Client: My target is the DUF6457 domain-containing protein from Actinomycetes.

Target sequence: MSTLDDWIGQACAALDLPADLIPTDRRDALLDLTRDVAHGVARIAGPLTCYLVGVAVGRGADPEQALATLTALTGTVEQTKE

Starting antibody Fv, each chain numbered sequentially: VH: QVQLQESGPGLVAPSQSLSITCTVSGFSLSKSSINWVRQPPGKGLEWLGMIRSSGRKYYNSALKSRLSISKDNSKSQVFLKMNSLHTDDTARYYCAREEDLALKYWGQGTTLTVSS VL: DIVLTQSPASLSASVGETVTITCRASGNLIWGVAWYQQKQGKSPQLLVYSGSLLADGVPSRFSGSGSGTQYSLKINSLQPEDFGSYYCQHGDKPPDTFGGGTKLEIK

Predicted complex (target, then binder):
């Protein structure tokens, strides 16, 4: 079991969340979004964007939809910067 | 049981075009990022490009004018096309699945020889 | 584009020795580098990602370190199966790039 998987499991347990809350495909989508935001907006915007996704999902948004919406928004920011 | 398998023409004449297919299984292509990497004989690894789960594409800057990456999620296939082949495009071509910002799963690669 | 410069290009060492391979980036990396091992005739295999996280099944004698523009792969207590080529790679900002490689030969 990797250190990353151990951390996620411990964090989920500490927050009383399902252990498989971030399956691999959702984790990769979050990492792609974080990478785009960090380079297209600002380095520190990555964690803040992840927090906003979490809040939206917690309020009932579909996780895939929330990620797709912000991913599309990063495309607009990249075009504006260039 | 994540698997990737490259298939291509093997031998192509200069100035022609290349099409290599990456067929995947054991994961959802629609939710994954696939990278293309090549390795000329006796040389290092060269990143060619990627297609992300969103469909967004990125290419090696020096090769961008000759490269095209596309996919068909329903067939679990990713395609690499390269135009205007040169003999120095002779290499082993790999597809690889990205996970946690790294290329965790690799195909066995397929060899392309560009020769008259 | 961010260029990765690996050193040394080749290295000979004996079983049981400790070796270090370095990777220097031409610009700061936020998420570090990944390290790959490639044995002759085989596909590359992931060893380390995000600069320091070991991939599943990789022996703990491998370790990655570094931040910003300077990264290292360390192999403690070198084993016969460790010879081959090693590559660093970044996926921070497209286009991604690989280092030039380090060929590790066992004396």

Consultant: Every structure and binding change here is a computational prediction, not an observation.

Client: Do light L54S and K93E together weaken or strengthen predicted binding?

Consultant: They strengthen it, making this the current lead. Light S54 grazes target S2 and T3, where leucine had no steady contact. Light E93 rests against target H39, as lysine did. Heavy Y58 gains a hydrogen bond to target D36, but these small shifts don't clearly explain the improvement.

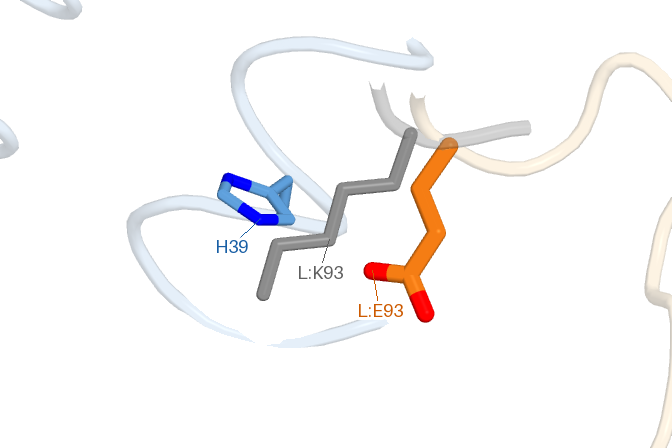
Light K93E beside target H39, with the old side chain gray, the new one orange and target residues blue. Throughout, dashed lines are the polar contacts of just the one model drawn; the text follows the consensus of the predictions, so the two can differ.

Client: If light I30F, L53F and G91S were added, would you expect a stronger or weaker binder?

Consultant: Stronger, so all three join the lead. Light F53 covers target S2, T3 and L4, where leucine reached only T3, and that broader packing may help. Light S91 keeps the backbone hydrogen bond to target R35, while light F30 loosens contact with target R43.

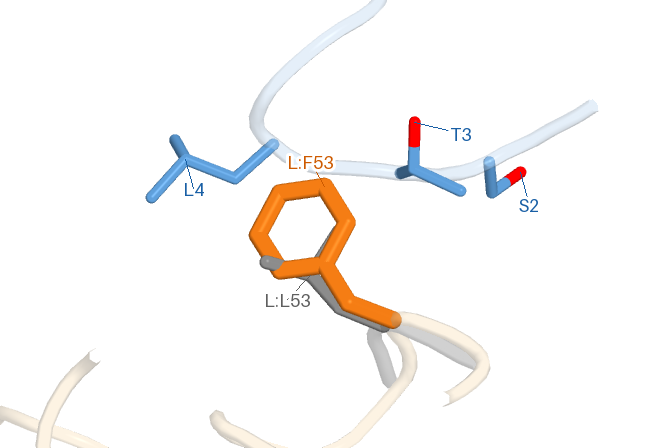
Light L53F with target S2, T3 and L4.

Client: Does the heavy R52K, light W31K variant lose affinity?

Consultant: Yes, predicted affinity drops. Heavy K52 keeps the salt bridge to target D36 and adds one to D32. Light K31 hydrogen-bonds to target T34 but gives up tryptophan's packing against T34 and R35, which is the likelier cost.

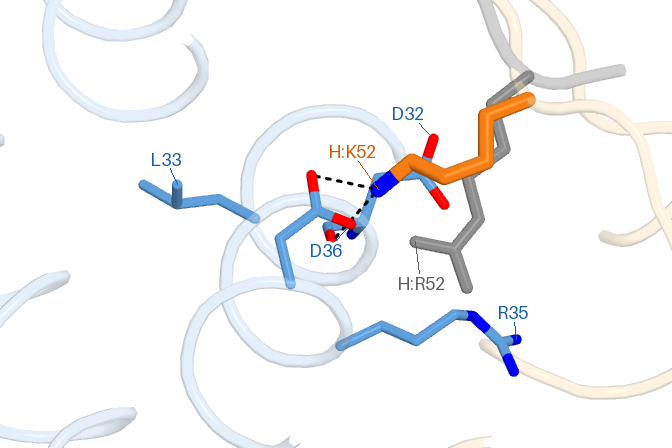
Heavy R52K with target D32, L33, R35 and D36.

Client: Would ordering heavy R56K and Y58S with light F53Q and S54T give me a better binder?

Consultant: No, a far worse one is predicted, with no reliable binding pose. The original heavy residues bonded to target D36, T71 and T74, and the light ones held target S2 to L4. Disturbing both patches at once may be too much.

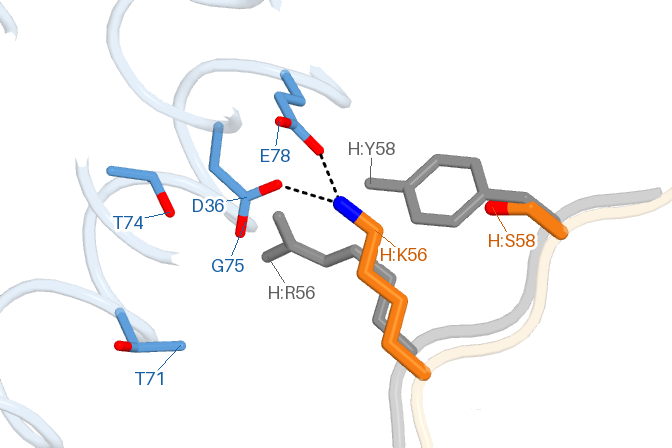
Heavy R56K and Y58S with target D36, T71, T74, G75 and E78.

Client: I'm tempted to drop heavy S53G with light Y49W and S52Y. Would I miss a better binder?

Consultant: No, drop it; modelled binding declines. Both serines' faint target contacts vanish. Light W49, in the framework, still touches target L4 but loses tyrosine's hydrogen bond to its backbone. Heavy D100 and light F53 also leave L4, so the larger ring may crowd them.

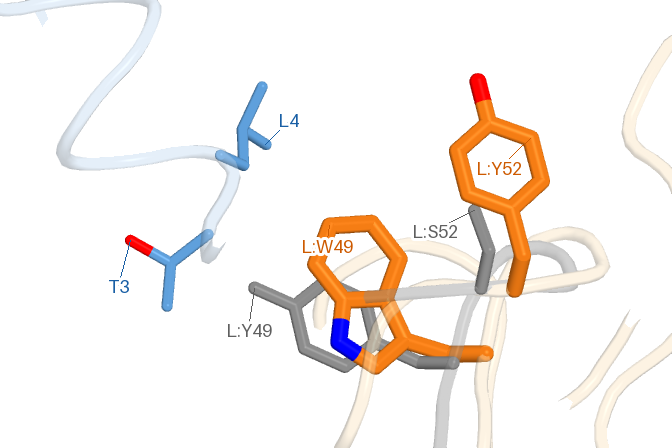
Light Y49W and S52Y with target T3 and L4.

Client: Do heavy E99K and D100R weaken or strengthen binding?

Consultant: They weaken it sharply in the prediction, leaving no trustworthy pose. In CDR-H3, heavy E99 lay against target T24 and heavy D100 paired with target R27. Although target D28 is nearby, two positive side chains plausibly clash with R27.

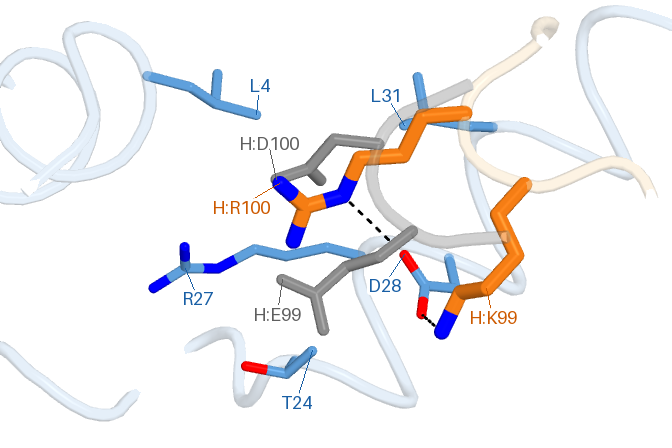
Heavy D100R and E99K with target L4, T24, R27, D28 and L31.

Client: With heavy R52K and S54Y plus light S91E and D92Q, would you expect stronger or weaker binding?

Consultant: Weaker. Heavy K52 keeps its bridge to target D36, heavy Y54 adds a hydrogen bond there, and light E91 pairs with target R35. However, light Q92 loses aspartate's salt bridge to target R43, which may outweigh those additions.

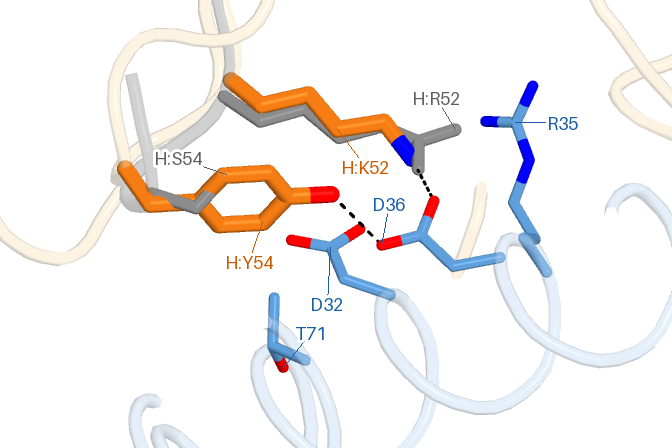
Heavy R52K and S54Y with target D32, R35, D36 and T71.

Client: Does the heavy L101G, light F53G variant lose affinity?

Consultant: Yes, the computed loss is large, and the pose becomes uncertain. Heavy L101 sat against target L31 and R35, and light F53 against target S2 to L4. Glycine has no side chain to fill either space.

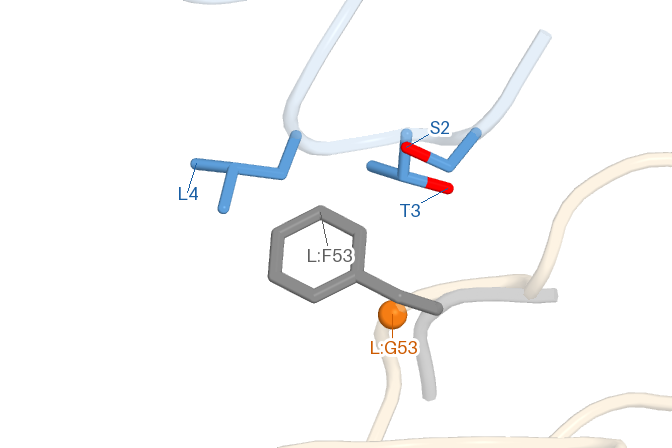
Light F53G with target S2, T3 and L4.

Client: Would ordering heavy R52K with light Y49F give me a better binder?

Consultant: No, an equivalent one is predicted, so the lead stays. Heavy K52 bridges target D32 and D36. Light F49 loses the hydrogen bond to target L4 but keeps the packing. Lysine looks tolerable here, pointing to its companion mutations in the earlier losses.

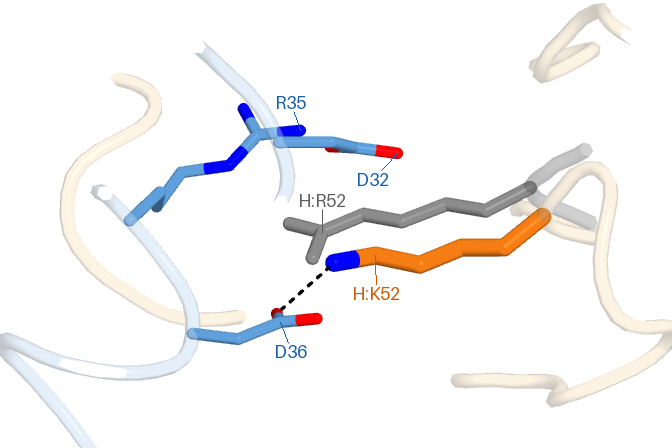
Heavy R52K with target D32, R35 and D36.

Client: Would dropping heavy Y58R with light E93L mean missing a better binder?

Consultant: No, it's expected to bind about the same. Heavy R58 replaces a hydrogen bond to target D36 with salt bridges to D36 and E78, and light L93 sits closer against target H39. Losses elsewhere, including light S91's bond to target R35, may offset that.

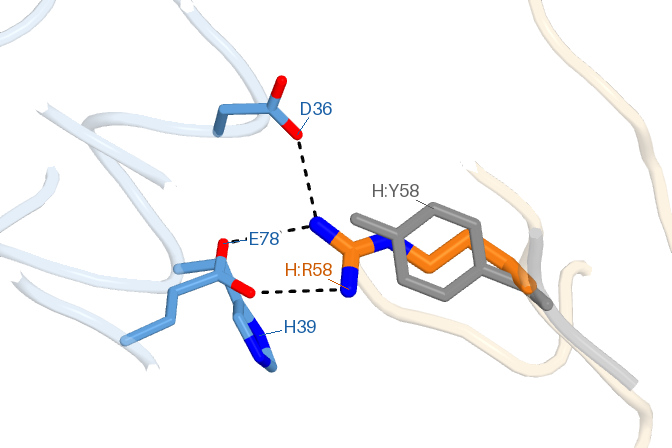
Heavy Y58R with target D36, H39 and E78.

Client: Do heavy Y58F and D100S with light W31F and F53L weaken or strengthen binding?

Consultant: Neither; predicted binding is steady. Light F31 preserves the packing on target T34 and R35. Heavy S100 keeps the backbone bond to target D28, shedding both the R27 bridge and the repulsion from D28, which may cancel. Heavy F58 loses target D36 and light L53 only brushes target T3 and L4, at no evident net cost.

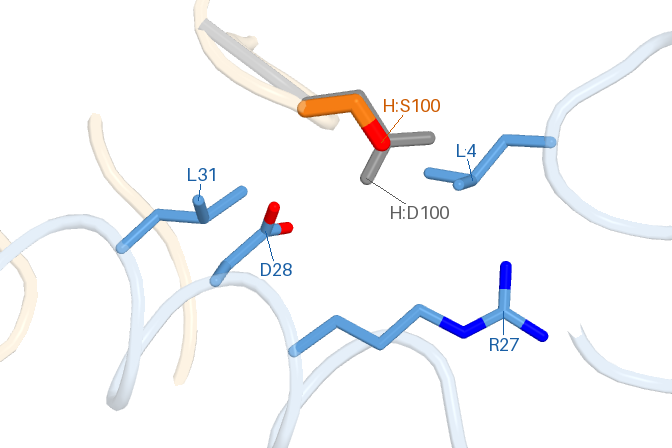
Heavy D100S with target L4, R27, D28 and L31.

Client: If heavy E99Q and light N28D were made, would you expect a stronger or weaker binder?

Consultant: Stronger, and this round gives the new lead. Heavy Q99 still meets target T24, without placing a negative charge beside target D28. Light D28 forms a backbone hydrogen bond to target R43, which asparagine only grazed. Both suit the local charges, so either could be responsible.

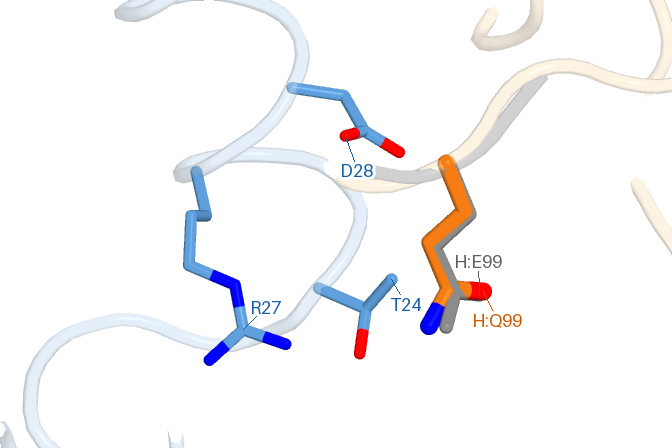
Heavy E99Q with target T24, R27 and D28.

Client: Does the heavy D100E, light Y49L variant lose affinity?

Consultant: No, modelled affinity is preserved, and the lead is unchanged. Heavy E100 retains the target R27 bridge, trading repulsion from target D28 for D5. Light L49 loses hold of target L4, suggesting that tyrosine is dispensable.

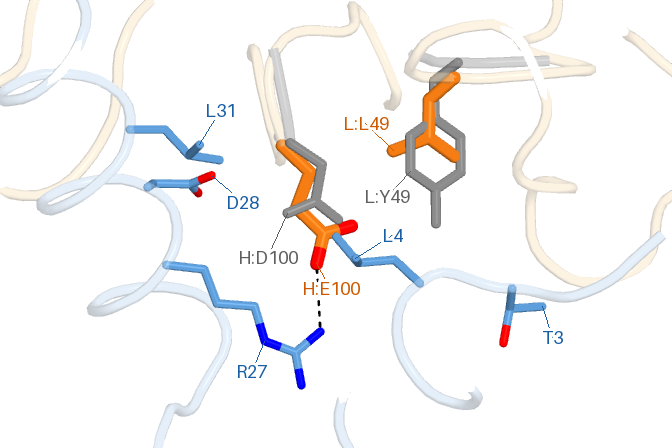
Heavy D100E and light Y49L with target T3, L4, R27, D28 and L31.

Client: Would ordering heavy R52K and D100H give me a better binder?

Consultant: No, a worse one is predicted. Heavy K52 again bridges target D32 and D36. Heavy H100 lies against target L4, R27 and L31 without the salt bridge, while heavy K31 and S33 lose target D25 and D32. Since serine was tolerated at heavy 100, histidine's bulk may matter more than the missing charge.

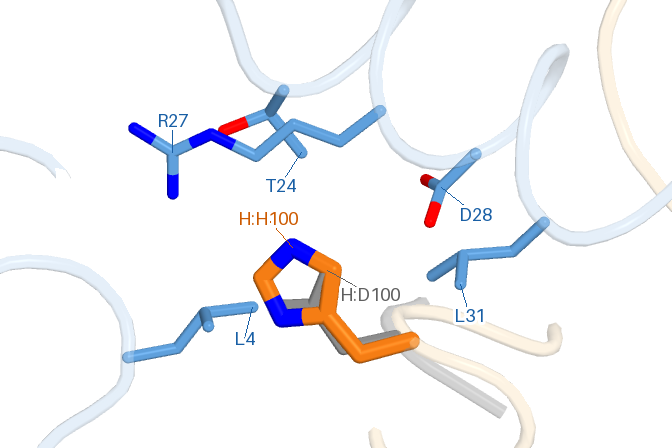
Heavy D100H with target L4, T24, R27, D28 and L31.

Client: Would dropping heavy L101N with light D92L mean missing a better binder?

Consultant: No, drop it; computed binding falls steeply. Heavy N101 still contacts target L31 and R35, but puts a polar amide against greasy surface. Light L92 touches target A38 and R43 without the salt bridge, though light E93 picks one up. Either mutation could be at fault.

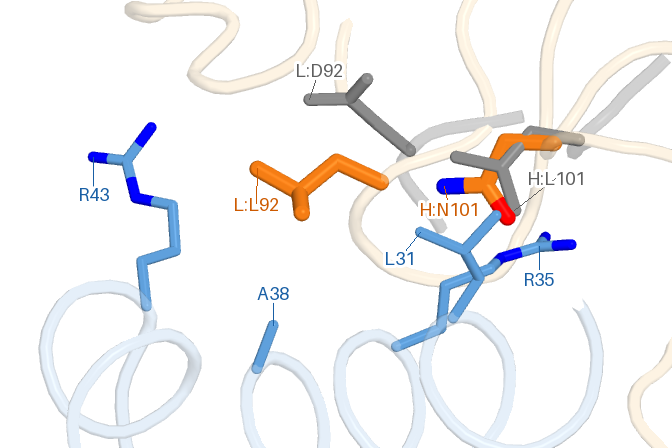
Heavy L101N and light D92L with target L31, R35, A38 and R43.

Client: Do heavy Y58F and light S54L weaken or strengthen binding?

Consultant: Neither is predicted, so the lead stands. Heavy F58 cannot hydrogen-bond to target D36, and light L54 gives up target M1 and the backbone bond to S2. Those contacts appear to contribute little.

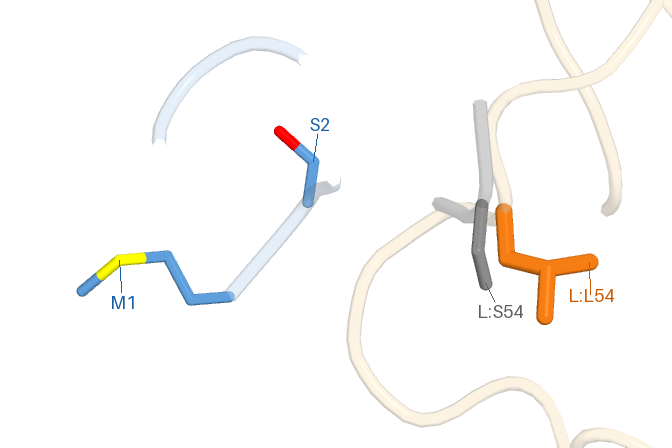
Light S54L with target M1 and S2.

Client: With heavy S33N and light W31F, Y49E and P94F, would you expect a stronger or weaker binder?

Consultant: Stronger, so these are carried forward. Light F94 packs against target R35, where proline had no steady contact, a plausible but unisolated source of the gain. Heavy N33 keeps the hydrogen bond to target D32, and light F31 still covers target T34 and R35. Light E49 mostly releases target L4, and heavy R56 and Y58 let go of target D36.

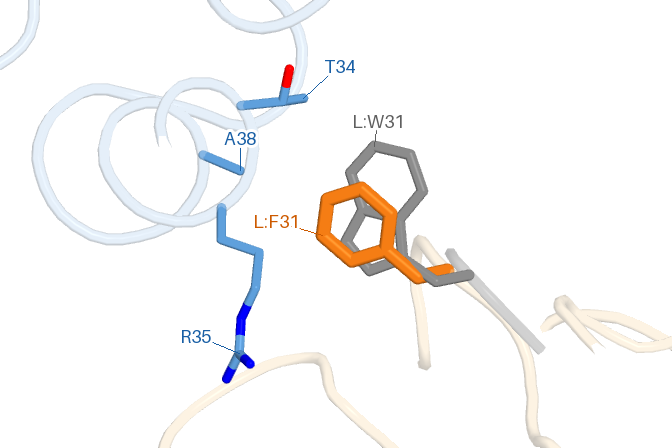
Light W31F with target T34, R35 and A38.

Client: Which design is best overall?

Consultant: That one. It is predicted to bind far better than the start, with a confidently modelled interface.

Final sequence: VH: QVQLQESGPGLVAPSQSLSITCTVSGFSLSKSNINWVRQPPGKGLEWLGMIRSSGRKYYNSALKSRLSISKDNSKSQVFLKMNSLHTDDTARYYCAREQDLALKYWGQGTTLTVSS VL: DIVLTQSPASLSASVGETVTITCRASGDLFFGVAWYQQKQGKSPQLLVESGSFSADGVPSRFSGSGSGTQYSLKINSLQPEDFGSYYCQHSDEFPDTFGGGTKLEIK

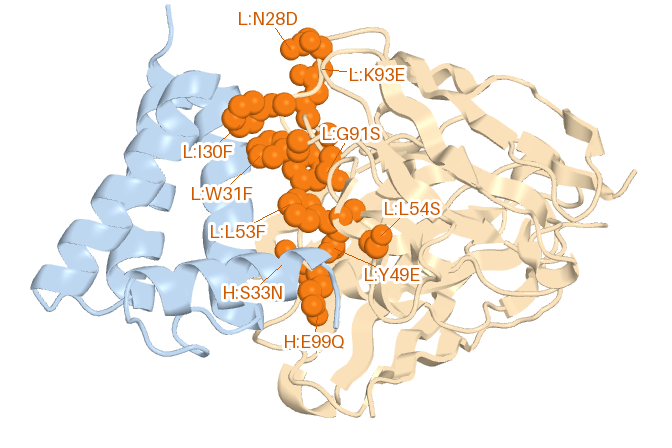
The whole final complex, with the target pale blue, the binder pale orange and side chains that differ from the start as orange spheres.

Client: What does this target want from a binder?

Consultant: The predictions favor nonpolar packing around target L31, T34 and R35, from leucine at heavy 101 and aromatic rings at light 31 and 94. They also favor a hydrophobic residue at light 53 against target T3 and L4.

Around that, they favor matched charges: aspartates at light 28 and 92 for target R43, light D96 for target R35, and arginine or lysine at heavy 52 for target D32 and D36. Near target R27 and D28, neutral glutamine suits heavy 99, and an acid or serine suits heavy 100. Heavy 58 and light 54 are more forgiving.

Avoid glycine or asparagine at heavy 101, lysine at light 31, removing the acid at light 92, and positive charges at heavy 99 and 100. These warnings are inferences, because every mutation came with others.